# Mutating a nanobody against a Fodinibius cyclic nucleotide-binding domain-containing protein

The target, a cyclic nucleotide-binding domain-containing protein from Fodinibius sp.: METTIERVIFLQGIELFEDISSEQLAHLAGITKSFSADAGQSLFKEGDRSQSMFILINGNVHLLRDGELRKELTESVAIGVWGFFDGEERLMSATCKEESHFLVIDRIDFYDLLEDRVQLSQGLLKYFVKRIRKLTELSDAVV

The starting nanobody, numbered sequentially: DVQLVESGGGLVQPGGSLRLSCAASESIFRGNVMAWYRQGPGEQRELVAVIQVNGKAGYADSVKGRFTISRDNAKNMVYLLMSNLRPEDTAVYYCNRLGGGPWGQGTQVTVSS

Co-folded model of the target and the binder:
Amino acid sequence: METTIERVIFLQGIELFEDISSEQLAHLAGITKSFSADAGQSLFKEGDRSQSMFILINGNVHLLRDGELRKELTESVAIGVWGFFDGEERLMSATCKEESHFLVIDRIDFYDLLEDRVQLSQGLLKYFVKRIRKLTELSDAVV
Amino acid sequence: DVQLVESGGGLVQPGGSLRLSCAASESIFRGNVMAWYRQGPGEQRELVAVIQVNGKAGYADSVKGRFTISRDNAKNMVYLLMSNLRPEDTAVYYCNRLGGGPWGQGTQVTVSS
């Protein structure tokens, strides 16, 4: 994806950003960087500092914890989201099973953007509240 | 082994509708974000719409609300339903995986008043 317009079109399909308007997605697209990884290449390892998030365009990414495969990602999805937002260490290792292509968002650039764009923060909060509500509906652990 | 076959284009009046189809080889289609592009006379090829494996879609502002992209993962098919067509939609339409090449021959859409 070579243009900001193309990146906006692609980002519309990413679940994390579903509550962000096209106007605000244009600003997010402006801070993305293209990145390609070879088969077998590590994106990050469990315990690393979380300094970026990767948005899979195409390829195959394995998420591992304690050496065990936890998930295989072949659909376009944001990777490395947890520690990206709270600043904690990576929960899992991410390794490419095949040649894979990404948009990358650096945490510093993202938070600089949020300072200027409250609508982005509101969209992300709405998404996370929806996710939390779904998880509490699936759990019988109610306080 | 790489093959992309676009079809369903034609001549249509403004306000009309067309449904484009794309048959893709499994190597292009399986597991990939699929896309429609178009190239108007004297213009560069531009991205029009994308569709994720799970069916989530994105659209260029110029076609949002008028075009609908869809896919059939069992048949390796991608579709573009175009409604309320305008003269500026006149172009050769191409499908591919997002960021892909080589290209098929495309299908011509002509919107003439």
């Amino acid at each position: 994806m070579e243009t900001t317009i193309e990146r906006v079109i692609f980002l519309q399909g990413i679940e994390l950003f579903e509550d962000i308007s096209s106007e605000q997605l244009a600003h997010l697209a402006g801070i993305t960087k293209s990145f390609s990884a070879d088969a077998g290449q590590s994106l990050f390892k469990e315990g690393d500092r979380s300094q970026s998030m990767f948005i899979l365009i195409n390829g195959n990414v394995h998420l591992l914890r304690d050496g065990e495969l936890r998930k295989e990602l072949t659909e376009s999805v944001a990777i490395g989201v947890w520690g990206f937002f709270d600043g904690e260490e990576r929960l899992m290792s991410a390794t490419c099973k095949e040649e894979s292509h990404f948009l990358v968002i650096d945490r510093i650039d993202f938070y600089d953007l949020l300072e200027d764009r409250v609508q982005l923060s509101q969209g992300l909060l709405k998404y996370f509240v929806k996710r939390i509500r779904k998880l509490t509906e699936l759990s019988d652990a109610v306080v | 082994d790489v093959q992309l076959v676009e079809s369903g284009g034609g001549l249509v009046q403004p306000g009309g509708s067309l449904r484009l189809s794309c048959a893709a080889s499994e190597s292009i289609f399986r597991g990939n974000v699929m896309a429609w592009y178009r190239q108007g006379p004297g213009e560069q090829r531009e991205l029009v719409a994308v569709i994720q494996v799970n069916g989530k879609a994105g659209y260029a502002d110029s076609v949002k609300g008028r075009f609908t992209i869809s896919r059939d993962n069992a048949k390796n098919m991608v579709y573009l339903l175009m409604s309320n067509l305008r003269p500026e939609d006149t172009a050769v339409y191409y499908c591919n995986r997002l960021g892909g090449g080589p290209w098929g021959q495309g299908t011509q859409v002509t919107v003439s008043s």

All structures and mutation effects here were inferred from computer predictions, not measured.

## Y59H and L98M

The binder's Tyr59, in CDR2, made a backbone hydrogen bond to target Gln12, while Leu98, in CDR3, lay against target Met1 and Phe10. The mutant was predicted to engage the target less tightly than the parent. His59 kept the bond and binder Asp61 gained one to target Ser22, but Met98 lost Phe10, possibly a costly hydrophobic contact.

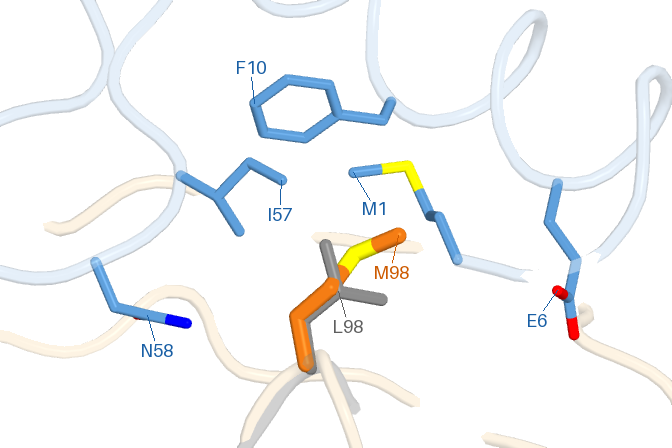
L98M beside target Met1 and Phe10, with the old side chain gray, the new one orange and target residues blue. Throughout, dashed lines are the polar contacts of just the one model drawn; only those that persist from model to model count as bonds in the text.

## V53Y, A57E and L98D

Besides Leu98, this design changed CDR2's Val53, which rested on target Glu75, and Ala57, which grazed target Gln12 and Gly13. The mutations were predicted to impair binding severely. No reliable complex emerged; added negative charge may suit this acidic surface poorly.

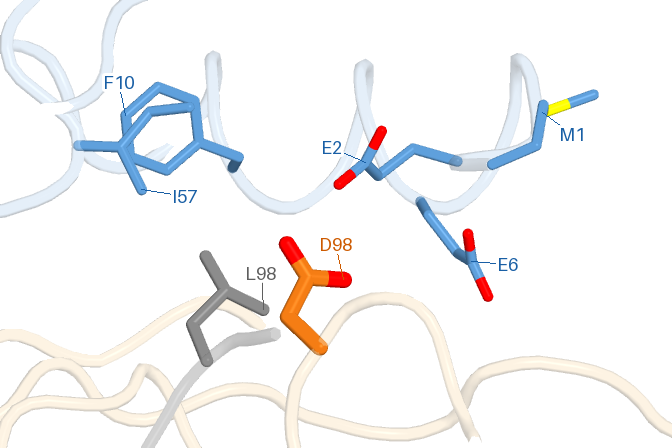
L98D near target Met1, Glu6 and Phe10.

## V53T and G58N

Val53 again started against target Glu75, and binder Gly58 brushed target Ile9 and Gln12. Carrying both mutations, the nanobody was expected to be a far weaker binder than the parent. Thr53 hydrogen-bonded to Glu75 and Asn58 met Gln12, but hydrogen bonds to target Gln12, Ser22 and Ser76 vanished. A side chain at 58 may have crowded the interface.

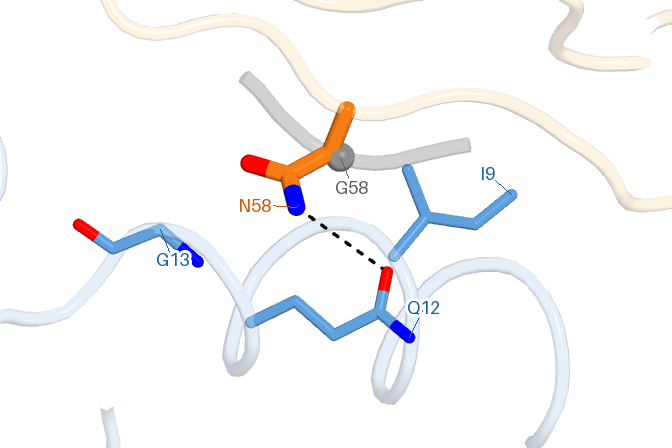
G58N with target Ile9, Gln12 and Gly13.

## N54Q and L98P

Binder Asn54 only skimmed target Glu75, whereas Leu98 covered target Phe10. This design was predicted to hold the target far less tightly. Its placement was uncertain, though proline could have distorted CDR3.

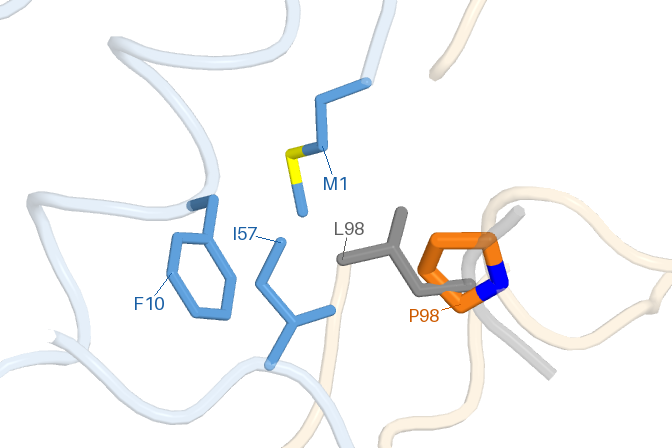
L98P near target Met1, Phe10 and Ile57.

## G31T and Y59R

Gly31, in CDR1, lightly touched target Thr74, and Tyr59 bonded to target Gln12. The pair made little difference to predicted binding. Thr31 settled against Thr74, while binder Lys64 lost its hydrogen bond to target Ser22. Arg59 retained the Gln12 bond, which needs only backbone.

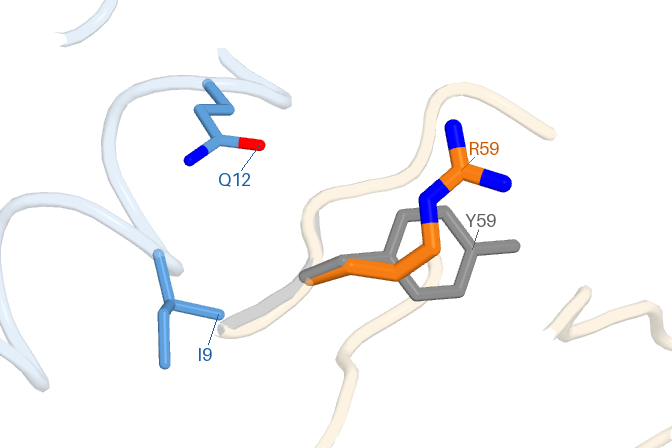
Y59R beside target Ile9 and Gln12.

## V50I and Y59D

Binder Val50 sat against target Ile9, near Tyr59's bond to target Gln12. With these mutations, the nanobody was predicted to be a much weaker binder. The model found no dependable arrangement, so extra bulk at 50 and negative charge at 59 both remained suspects.

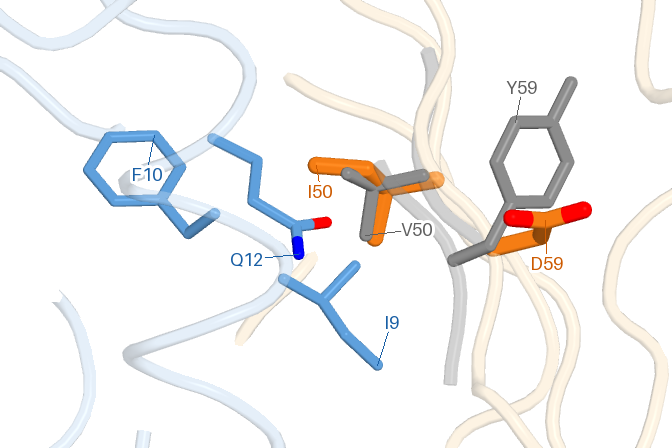
V50I and Y59D with target Ile9, Phe10 and Gln12.

## Y59R and L98V

Here the mutated residues were Tyr59, bonded to target Gln12, and Leu98, against target Met1 and Phe10. Predicted binding was far looser than the parent's. Arg59 kept its bond, and Val98 gained a backbone bond to target Asn58 but lost Phe10. Since Y59R had been tolerated earlier, valine's shorter reach was the likelier cause.

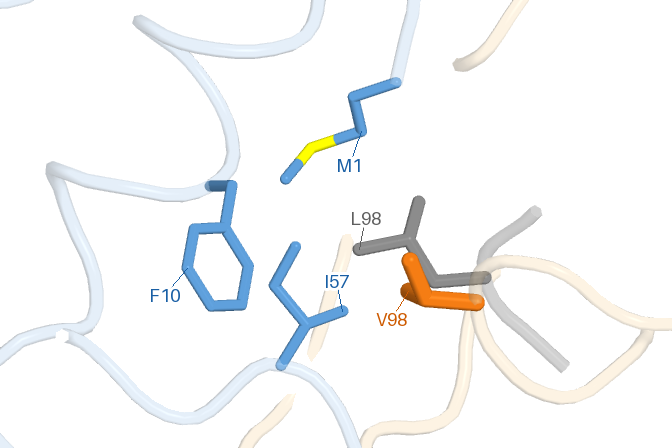
L98V near target Met1, Phe10 and Ile57.

## Q52K, G58N and G99T

Binder Gln52 lay on target Gly13 and hydrogen-bonded to target Ser76. Gly58 grazed the target, and Gly99 had no steady contact. These mutations were expected to hurt binding badly. No trustworthy structure explained why, although G58N had featured in an earlier steep drop.

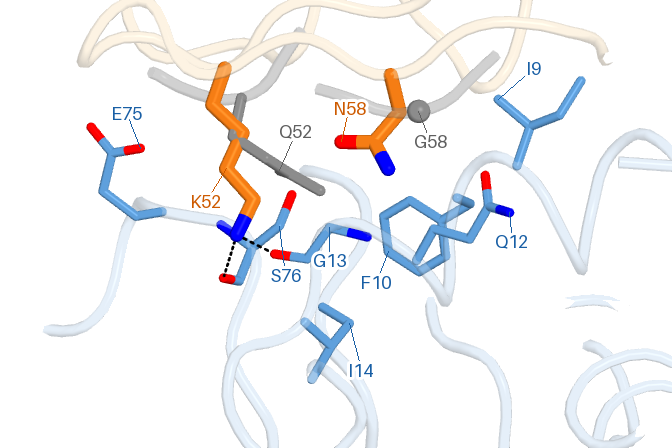
Q52K and G58N around target Gln12, Gly13 and Ser76.

## G31Y, Y59F and L98R

In the parent, Gly31 brushed target Thr74, Tyr59 bonded to target Gln12, and Leu98 touched target Met1 and Phe10. The triple mutant was modeled as a far weaker binder. It could not be placed reliably; charge at a hydrophobic contact was one plausible reason.

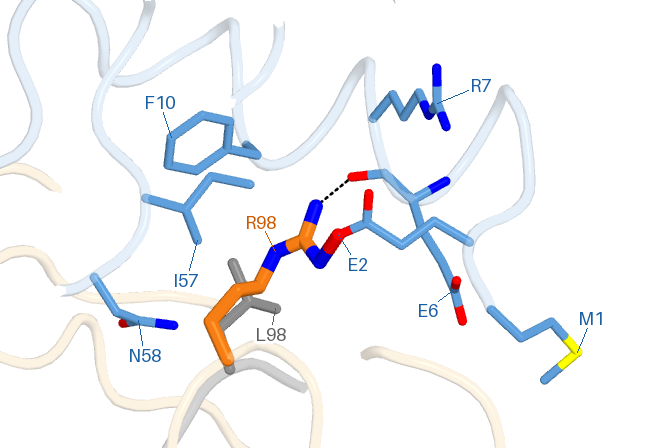
L98R near target Met1, Glu6 and Phe10.

## V50D and L98R

Binder Val50 and Leu98 met the target's neighboring Ile9 and Phe10, respectively. The mutant was expected to engage the target much less tightly. No convincing complex formed, perhaps because burying charges against this greasy patch means stripping away their water.

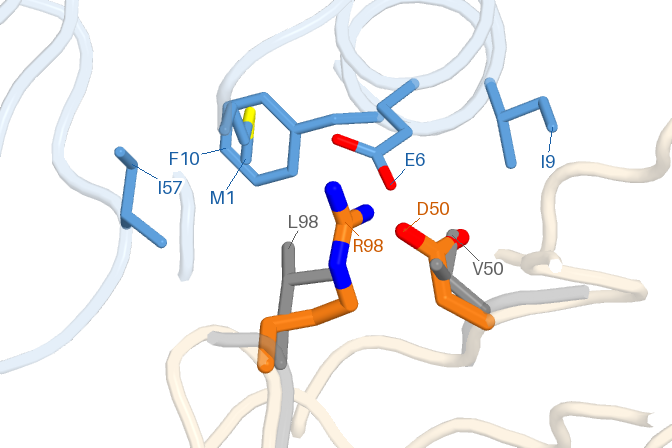
L98R and V50D by target Ile9 and Phe10.

## Y59G and L98D

This design replaced Tyr59, the backbone partner of target Gln12, and Leu98, the cover for target Phe10. The changes were predicted to weaken binding greatly. The placement was again uncertain. Glycine may have loosened the backbone, and aspartate is a poor partner for an aromatic face.

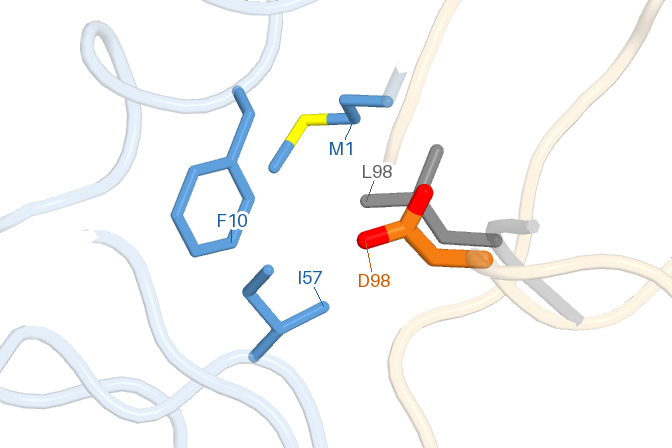
L98D laid onto the parent's pose, near target Met1, Phe10 and Ile57.

## Q52F and K56M

Binder Gln52 and Lys56 both touched target Gly13; the first also hydrogen-bonded to target Ser76, and the second formed a salt bridge with target Glu18. Carrying these mutations, the nanobody was predicted to be a stronger binder, and it became the parent.

Both polar links disappeared, but Phe52 nestled among target Phe10, Gly13, Ile14 and Ser76, while Met56 lay along Gly13, Glu15 and Glu18. Glycine's lack of a side chain may leave room for a ring to bury hydrophobic surface, though neither mutation was tested alone.

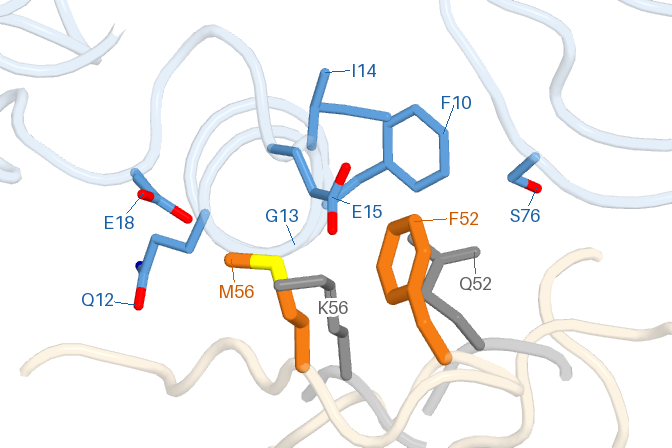
Q52F and K56M around target Phe10, Gly13, Ile14 and Glu18.

## F52S and G58N

The binder's Phe52 filled that niche by target Phe10 and Ile14, and Gly58 skimmed target Ile9 and Gln12. The mutant was predicted to bind far less tightly than its parent. It had no reliable placement. Serine could hardly replace the ring, but the recurring G58N confounded the comparison.

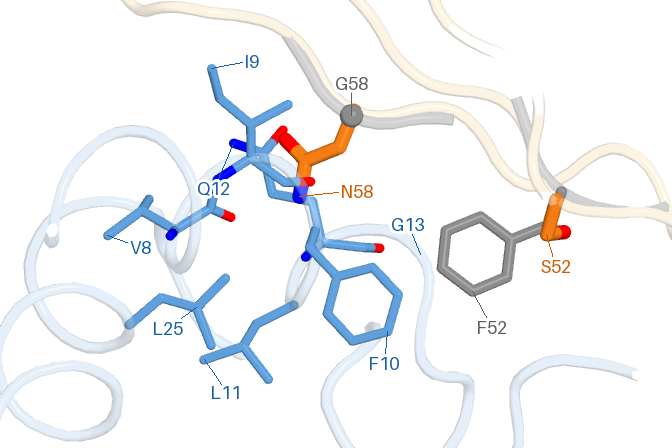
F52S and G58N laid onto the parent's pose, near target Phe10, Gln12 and Gly13.

## G31T, M56R and G100S

Binder Gly31 grazed target Thr74 and Glu75, Met56 lay along target Gly13, Glu15 and Glu18, and Gly100 had no steady partner. The mutations were predicted to improve binding, and all were carried forward.

Arg56 kept methionine's contacts, restored the Glu18 salt bridge and hydrogen-bonded to the backbone of target Gln12 and Gly13. Thr31 rested on Thr74, and Ser100 stayed clear. Arginine's long, positive side chain plausibly suited the acidic loop, although its contribution was not isolated.

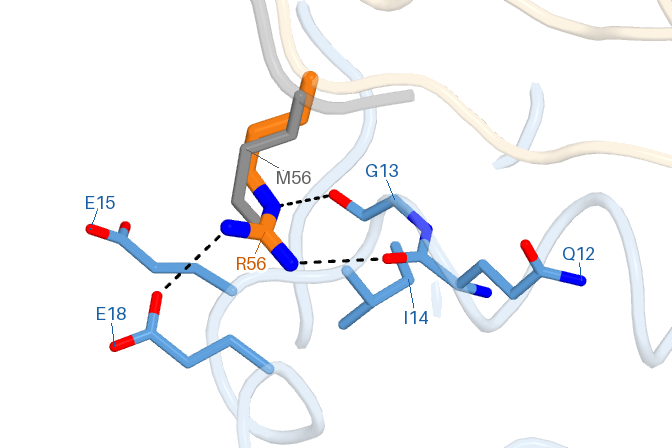
M56R with target Gln12, Gly13, Glu15 and Glu18.

## V50M and R56M

Val50 touched target Ile9, while Arg56 held those salt-bridge and backbone links. The double mutant was expected to be a much weaker binder than the parent.

Met50 reached target Phe10 as well, but the nanobody shifted. Met56 retained only Gly13, Phe52 left target Ile14, and hydrogen bonds to target Gln12 and Ser22 broke, despite new contacts with target Glu6 and Asn58. Met56 had been accommodated before, suggesting that bulk at 50 drove the shift.

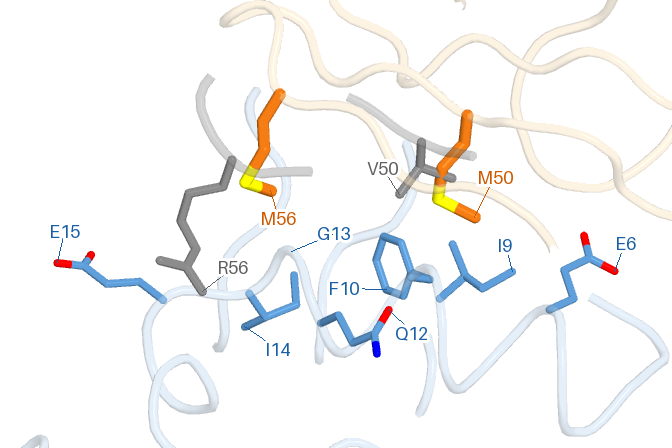
R56M and V50M near target Ile9, Phe10, Gly13 and Glu15.

## L98I and G99W

In this parent, Leu98 touched target Met1 and Phe10 and made a backbone bond to target Asn58, which Gly99 merely brushed. The mutant was predicted to engage the target more tightly, and became the parent.

Ile98 kept only Phe10. Trp99 spread across target Glu2, Glu6, Arg7, Phe10 and Ile57, and hydrogen-bonded to Glu6. Tryptophan offers both a broad face and a hydrogen-bond donor, so it plausibly filled unused space, though the mutations were only tested together.

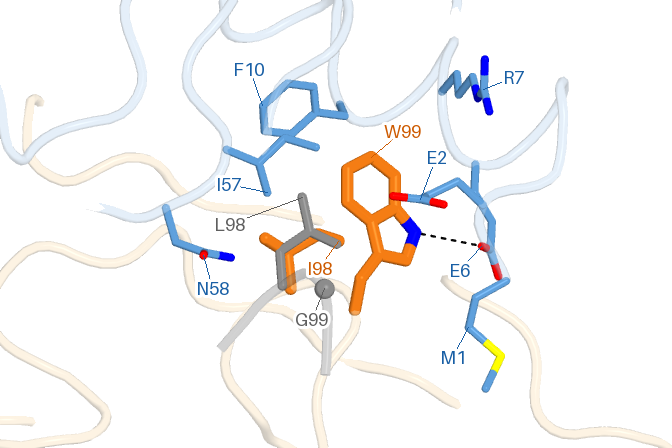
G99W and L98I among target Glu2, Glu6, Arg7, Phe10 and Ile57.

## N32D and F52Y

Binder Asn32 grazed target Asn58, and Phe52 occupied its niche over target Gly13. These mutations left predicted binding about unchanged, and the parent was kept. Asp32 stayed peripheral. Tyr52 preserved the ring's contacts and bonded to the backbone of target Phe10, while Thr31 bonded to that of target Thr74. The cost of burying polar groups may have offset those gains.

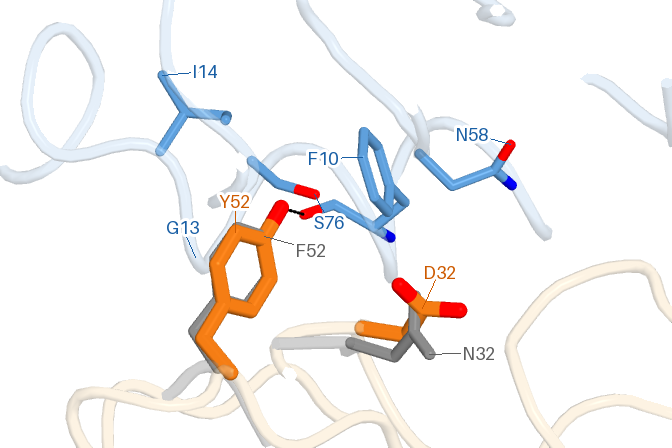
F52Y and N32D with target Phe10, Gly13, Ile14 and Asn58.

## A57G and G58I

Binder Ala57 lightly touched target Gln12 and Gly13, and Gly58 did likewise with target Ile9 and Gln12. With both replaced, the nanobody was predicted to be a weaker binder. Gly57 lost contact, while Ile58 pressed against Ile9, Gln12 and Gly13. It may have acted as a wedge: despite new contacts with target Asn58, Phe52 lost target Ile14 and Arg56 lost its Glu18 salt bridge.

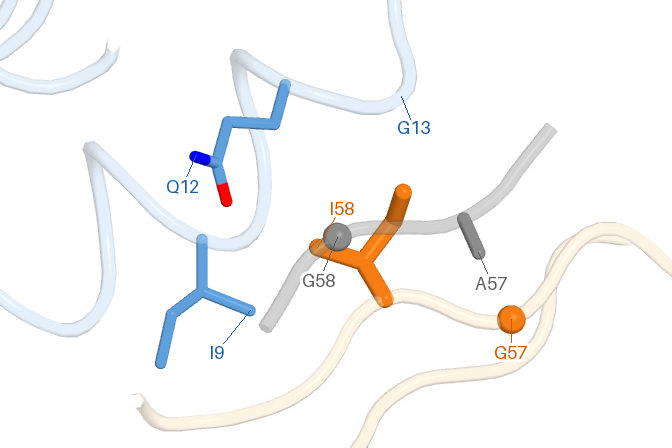
G58I and A57G beside target Ile9, Gln12 and Gly13.

## What this target wants

The best design carried G31T, Q52F, K56R, L98I, G99W and G100S. It had a confidently modeled interface and was predicted to bind far better than the starting nanobody.

Its sequence: DVQLVESGGGLVQPGGSLRLSCAASESIFRTNVMAWYRQGPGEQRELVAVIFVNGRAGYADSVKGRFTISRDNAKNMVYLLMSNLRPEDTAVYYCNRIWSGPWGQGTQVTVSS

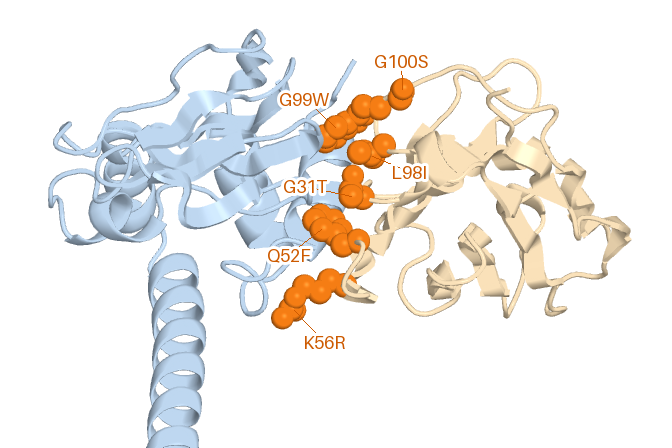
The final complex, with the target pale blue, the binder pale orange and side chains that differ from the start as orange spheres.

The predictions favor hydrophobic coverage of the target helix bearing Ile9 and Phe10. Binder Leu47, Val50 and Ala60 met Ile9, while Phe10 was surrounded by an aromatic ring at 52, leucine or isoleucine at 98, and tryptophan at 99. Around that core, they favor arginine at 56 facing target Glu15 and Glu18, supported by Tyr59's backbone bond to Gln12, Lys64's bond to Ser22, and Thr31 and Val53 against Thr74 and Glu75.

They disfavor charge at binder positions 50 and 98, proline or valine at 98, and bulkier replacements for Val50 or Gly58. Every design combined mutations, so these preferences remain inferences, but new contacts tended to pay off when the existing fit survived.